Minibinder substitutions against Pandoraea RusA

A phenylalanine in a loop marked the binding site on the target, the crossover junction endodeoxyribonuclease RusA from Pandoraea. Nearby lay a largely hydrophobic strand and several acidic side chains. All structures and binding changes here came from computer predictions, with nothing measured at the bench.

Target sequence: MKSLSLELPMPPSANRIWRNGAGRNYRSAEYMRFIRAVSVAVVAAGAPTFGDKRLEVHIRLHPATRARQDIDNRVKACLDALTHAGVMDDDSQVDVLVVDRGPVVKGGKSIVRLAVFDPAAEAVEYLMRG

Starting binder sequence: EKTVTLIRSKNAYRFNGDGSYMVIPFRNKKLSKKEREAYKERGIKFWKDRGYKIIERPYSKDDQ

Predicted complex (target, then binder):
Amino acid sequence: MKSLSLELPMPPSANRIWRNGAGRNYRSAEYMRFIRAVSVAVVAAGAPTFGDKRLEVHIRLHPATRARQDIDNRVKACLDALTHAGVMDDDSQVDVLVVDRGPVVKGGKSIVRLAVFDPAAEAVEYLMRG
Amino acid sequence: EKTVTLIRSKNAYRFNGDGSYMVIPFRNKKLSKKEREAYKERGIKFWKDRGYKIIERPYSKDDQ
Repeated sequence: MKSLSLELPMPPSANRIWRNGAGRNYRSAEYMRFIRAVSVAVVAAGAPTFGDKRLEVHIRLHPATRARQDIDNRVKACLDALTHAGVMDDDSQVDVLVVDRGPVVKGGKSIVRLAVFDPAAEAVEYLMRG
Repeated sequence: EKTVTLIRSKNAYRFNGDGSYMVIPFRNKKLSKKEREAYKERGIKFWKDRGYKIIERPYSKDDQ
């Protein structure tokens, strides 16, 4: 109601969302698997929605290996999937976005927390290293 | 010492650290100057409360 926390697979990098073939763009299989996995997780959480409310979002990325990865490169797929699943109407409602890298987890994962933005209070629990 | 760099671009305030960052966008929002400054101060408080030193960089005009 006022906040939501989801454990999700690792989002694909932005350069893996689209494939080009025969003069047209189409969604990759990796991206579509992620979209479906997020939709399943949202339904399992009771199909919650924030509608068009202003949001704070925190994405913690747990890579599968210690190899350095660009954490900016995975946010778009994550927000797209949440929008597709109906958690929010559009990623423009995200007023504050925090992204961080968490410890390595076998297979990789992400943890996403969303809350209604309230500038007078801490509405989102931030997952920070340290 | 933990640090984040505060940058104001045309479209957002951004706090960049090692392995973490925060974005407060205002490109598609009808935010007053007062609201943007309040969001910035909340971001500053967020990082300071977590033991970070804030390094402010001037707005760059080399980006169109």

The 64-residue binder paired its third strand with the target's Leu97 to Arg101 stretch and laid its helix against target Phe117. Each design was made from, and compared with, the best binder so far, called the template.

The first design carried Tyr21Thr. On the pairing strand, the tyrosine had packed against target Ile71, Asp72 and Val99 and hydrogen-bonded to Asp72. The model expected binding to fall sharply. Threonine kept only the backbone bond to Val99, probably being too short to fill the ring's place.

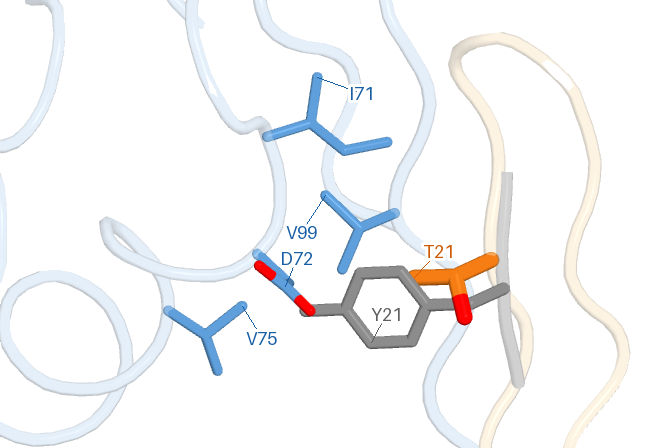
Tyr21Thr near target Ile71, Asp72 and Val99, with the old side chain gray, the new one orange and target residues blue. In every panel, a dashed line is a polar contact in that particular model; the text goes by what most predictions agree on, which may be fewer bonds.

Asp18Glu came with Arg42Glu. The loop aspartate had grazed target Arg68, while the helix arginine had formed a salt bridge with target Glu56, rested on Phe117 and bonded to the backbone of Asp118 and Ala121. The predicted change in binding was a large decrease. The model could not place this binder reliably. An acid facing Glu56 may have been repelled, though the substitutions were not tested separately.

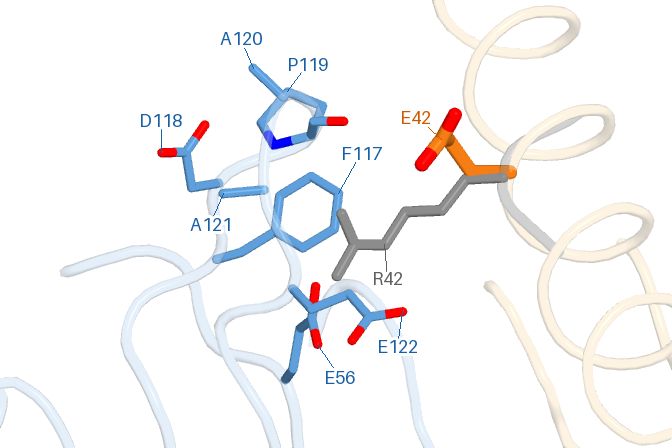
Arg42Glu near target Glu56 and Phe117, with the variant laid onto the earlier pose.

Arg42Tyr replaced the same arginine, the partner of target Glu56 and Phe117, on its own. This pushed predicted binding strongly upward. Tyrosine hydrogen-bonded to Glu56 and packed against Glu56, Val96 and Phe117. Its ring likely covered the hydrophobic patch better while its hydroxyl still satisfied the acid. This design became the template.

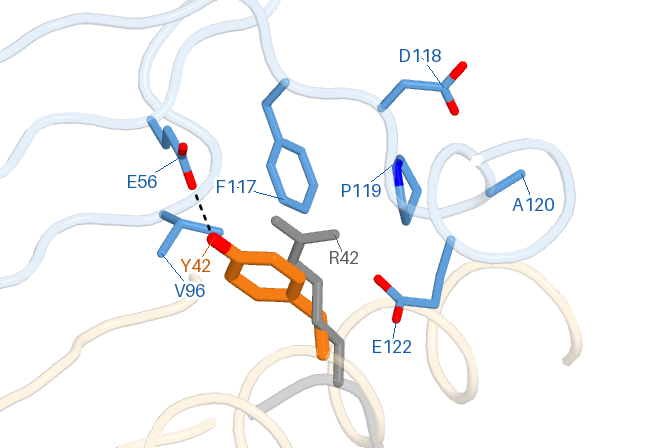
Arg42Tyr among target Glu56, Val96 and Phe117.

Next came Asp18Thr and Tyr39Leu. In this template the aspartate formed a salt bridge with target Arg68, and the helix tyrosine bonded to target Asp95 and lay against Asp95, Phe117 and Pro119. With both in place, the binder was predicted to roughly match the template. Thr18 had no lasting contact, and Leu39 touched only Phe117 and Pro119, suggesting that neither lost polar interaction was essential. The template stayed.

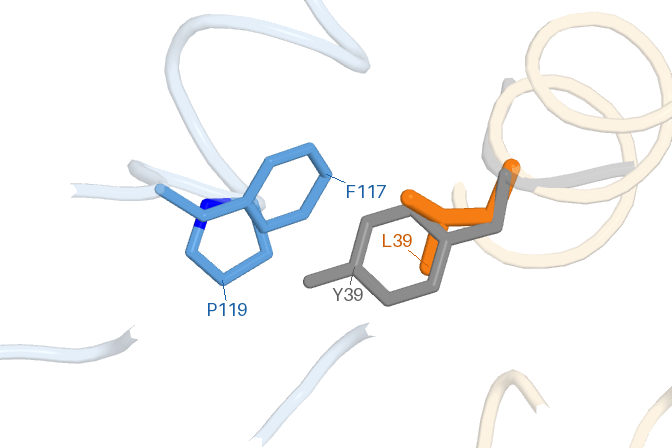
Tyr39Leu beside target Phe117 and Pro119, with the old binder laid onto the new pose.

Tyr21Glu was paired with Ala38Gly. The tyrosine had rested on target Ile71, Asp72 and Val99, and the helix alanine had brushed target Pro119. The model expected binding to fall. Glu21 retained just the backbone bond to Val99, and Gly38 made no stable contact. Lost packing and an acid near Asp72 were plausible causes, although glycine may also have loosened the helix.

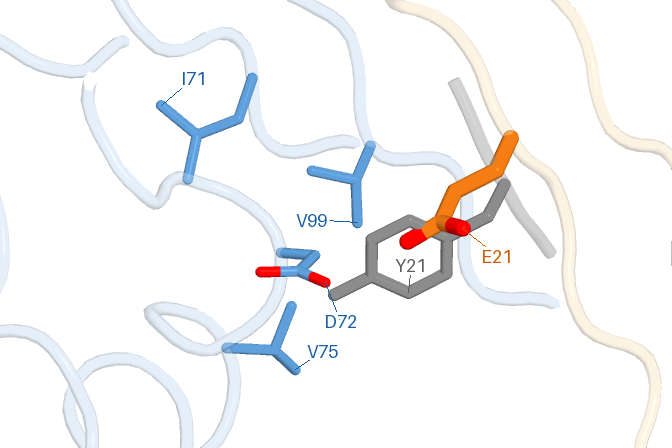
Tyr21Glu near target Ile71, Asp72 and Val99.

Ala38Glu and Tyr39Arg changed neighbours in the helix, where the alanine had skimmed target Pro119 and the tyrosine had contacted Asp95, Phe117 and Pro119. The predicted change in binding was an increase. Arg39 formed a salt bridge with Asp95 and still lay on Phe117, while Glu38 had no settled partner. Elsewhere, binder Lys29 regained a bond to the target Ser92 backbone, and binder Asp18 lost its bridge to Arg68. A long, positive side chain seemed suited to an acid beside an aromatic ring, but its share was not isolated. Both substitutions entered the template.

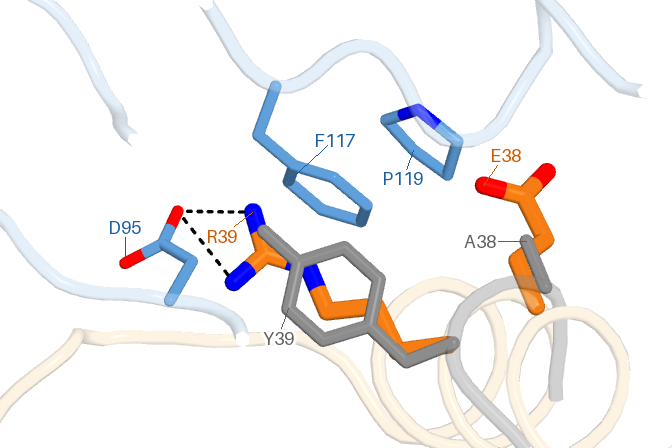
Tyr39Arg and Ala38Glu near target Asp95, Phe117 and Pro119.

Arg36Ile was combined with Arg39Tyr. In the helix, Arg36 had made no lasting target contact, whereas Arg39 had engaged target Asp95 and Phe117. Together they pushed predicted binding downward. The restored tyrosine bonded to target Arg54 and Asp95 and packed on Asp95, Phe117 and Pro119, while Ile36 stayed clear. The charge pair was probably worth more than these contacts, though losing Arg36 could have mattered against such an acidic site.

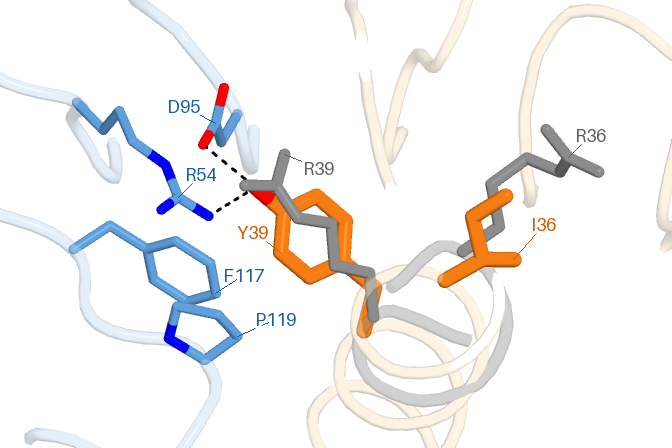
Arg39Tyr and Arg36Ile, with target Arg54, Asp95, Phe117 and Pro119.

Val23Ile altered a strand residue that had met target Leu97 through a backbone hydrogen bond. With isoleucine in place, the binder appeared in the model to bind about as well as the template. The bond persisted, presumably because it did not depend on the side chain. Binder Phe46 picked up target Ala123, and binder Tyr21 lost touch with Ile71. The substitution was not kept.

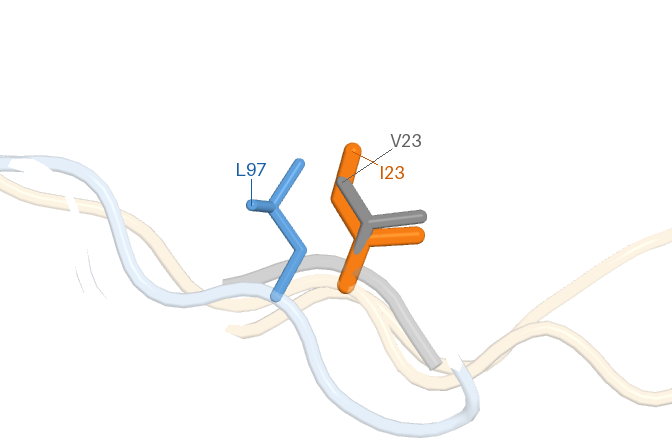
Val23Ile opposite target Leu97.

Arg14Phe and Lys45Leu followed. The arginine, on the second strand, had only brushed target Asp72, and the helix lysine had formed a salt bridge with target Glu122. The model expected binding to hold. Neither replacement made stable contact, and binder Tyr21 lost its hydrogen bond to Asp72. These polar links apparently added little, and the template remained.

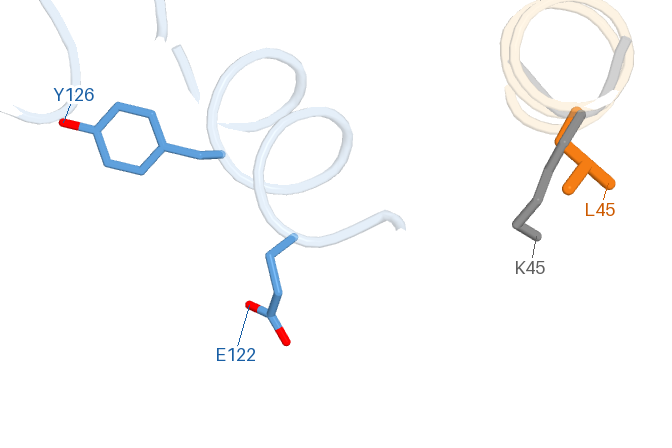
Lys45Leu near target Glu122 and Tyr126.

Tyr21Pro and Met22Leu both lay in the pairing strand. The tyrosine had contacted target Ile71, Asp72 and Val99, and the methionine had covered target Val96 and Val98. The predicted change in binding was a steep decrease, and no reliable bound arrangement emerged. Proline has no backbone amide hydrogen and likely disrupted the strand pairing, leaving the effect of leucine unknown.

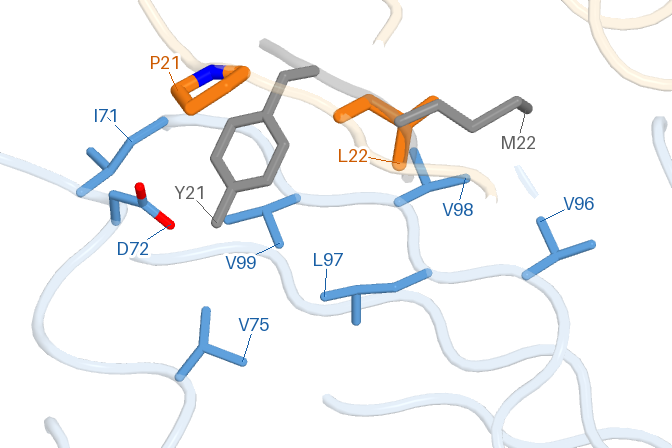
Tyr21Pro and Met22Leu near target Ile71, Asp72 and Val96 to Val99, with the variant laid onto the earlier pose.

Ser20Ala removed the hydroxyl from a strand residue that had rested against target Asp100. This left predicted binding essentially where it was. Alanine made the same contact, so the hydroxyl seemed dispensable. The template kept its serine.

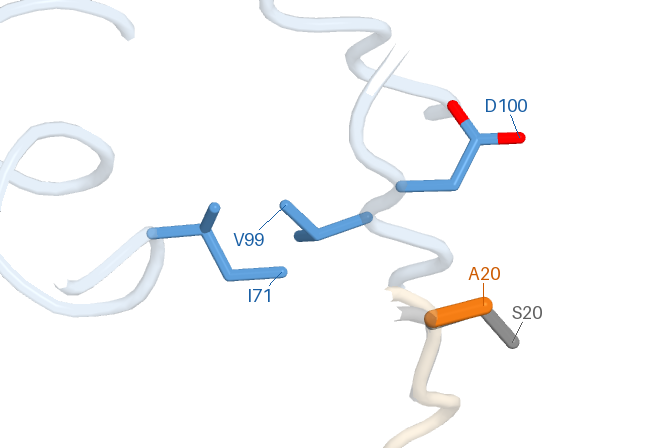
Ser20Ala near target Val99 and Asp100.

Val23Lys put a charge on the residue whose backbone bonded to target Leu97. With lysine in place, the binder was predicted to keep level with the template. The backbone bond survived and the side chain found no partner, suggesting, as with isoleucine, a tolerant position. Valine stayed.

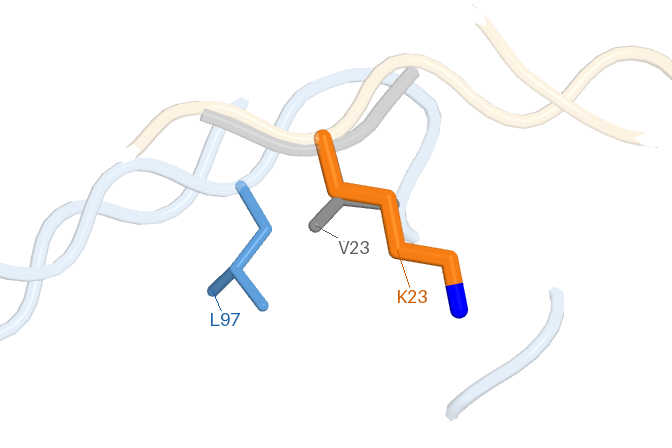
Val23Lys opposite target Leu97.

Tyr21Ile accompanied Arg39Leu. The tyrosine had packed on target Ile71, Asp72 and Val99, and the arginine had paired with target Asp95 and touched Phe117. The model expected binding to fall. Ile21 kept those neighbours but lacked the hydrogen bond to Asp72, Leu39 held only Phe117, and binder Pro25 came away from Asp95. Losing the salt bridge offered a likely explanation, though the smaller side chain at 21 may have contributed.

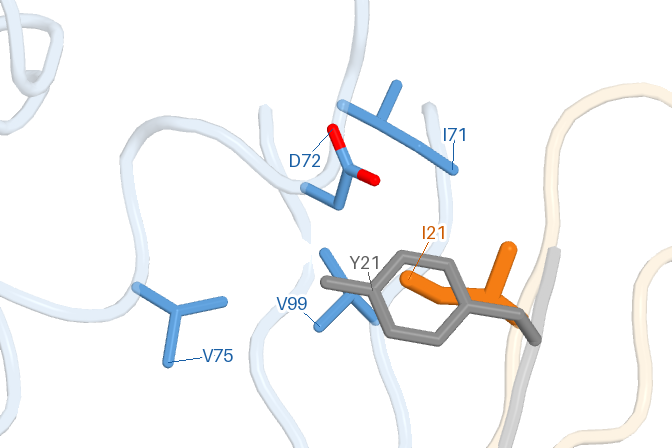
Tyr21Ile near target Ile71, Asp72 and Val99.

Val23Lys returned alongside Arg27Lys. The valine had bonded through its backbone to target Leu97, and the loop arginine had no regular target partner. The predicted change in binding was negligible. Lys23 preserved the bond and Lys27 remained free, so the interface probably used neither side chain. Neither was adopted.

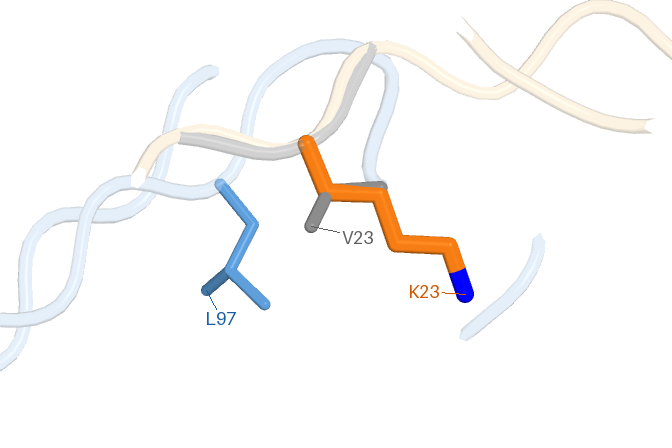
Val23Lys beside target Leu97.

Tyr21Phe and Tyr42Asp replaced the tyrosine against target Ile71, Asp72 and Val99 and the one against Glu56, Val96 and Phe117. The pair pushed predicted binding far downward. Phe21 kept its packing and backbone bond, giving up only the hydrogen bond to Asp72. Asp42 lost all stable contact, and binder Phe46 shifted from target His58 and Val98 to Val124. Position 42 was the likelier cause, since both designs with an acid there fared badly, although neither tested it alone.

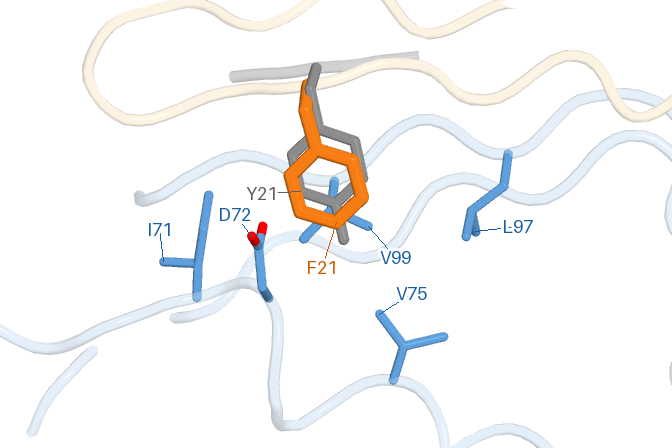
Tyr21Phe near target Ile71, Asp72 and Val99.

Ile7Val shortened a first-strand residue that had made no sustained target contact. With valine in place, the binder appeared to equal the template in predicted binding. Valine also stayed off the target and presumably suited the strand similarly. It was not retained.

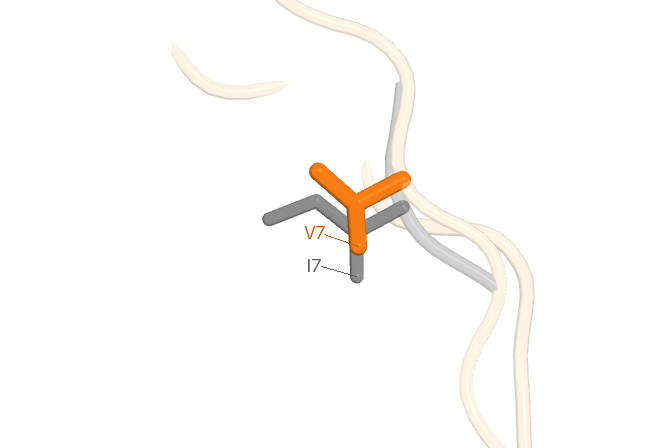
Ile7Val, with no target residue close enough to draw.

Asn16Leu changed a second-strand residue that had no steady partner on the target. The model expected binding to hold. Leucine found none either, so its added hydrophobic surface likely went unused, and the template was unchanged.

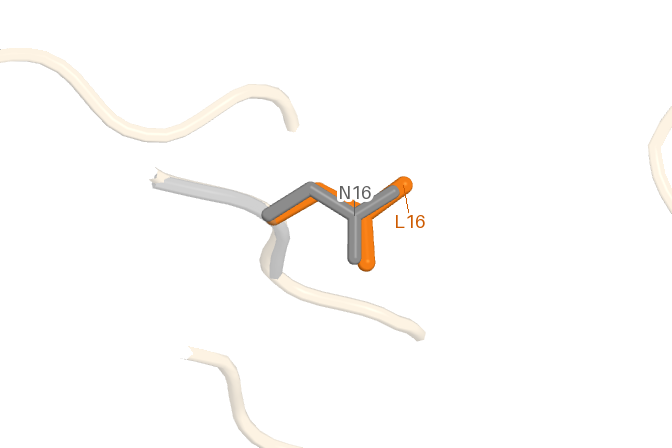
Asn16Leu, with no target residue within drawing range.

The best design overall carried Ala38Glu, Tyr39Arg and Arg42Tyr. It had a confidently modelled interface and was predicted to bind far better than the starting binder.

Final binder sequence: EKTVTLIRSKNAYRFNGDGSYMVIPFRNKKLSKKEREERKEYGIKFWKDRGYKIIERPYSKDDQ

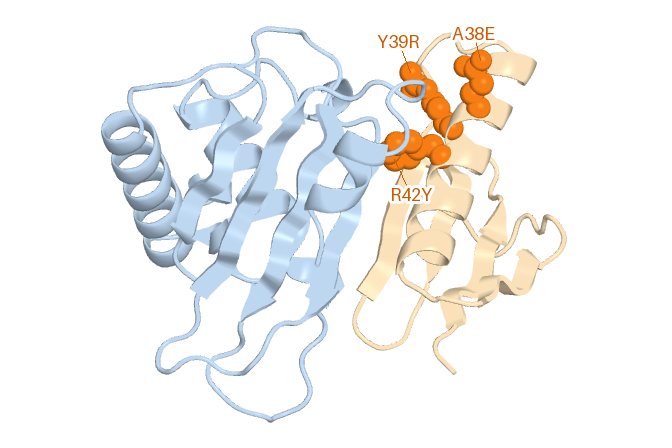
The final complex, with the target pale blue, the binder pale orange and the side chains that differ from the start as orange spheres.

For this target, the predictions favored a binder strand paired through positions 19, 21 and 23 with target Arg101, Val99 and Leu97, plus a helix covering Phe117. They favored tyrosine at binder 21 against target Ile71, Asp72 and Val99, and tyrosine at 42 to cover Val96 and Phe117 while bonding to Glu56. At 39 they favored arginine, tested alongside Glu38, to pair with target Asp95. Binder Lys29 also bridged to Asp95, and Met22 and Phe46 supplied hydrophobic packing around target Val98, but none of these was changed alone. Binder positions 7, 14, 16, 20, 23, 27 and 45 tolerated the replacements tried. The predictions argued against acids at 42, against short, acidic or proline residues at 21, and against giving up the positive charge facing target Asp95.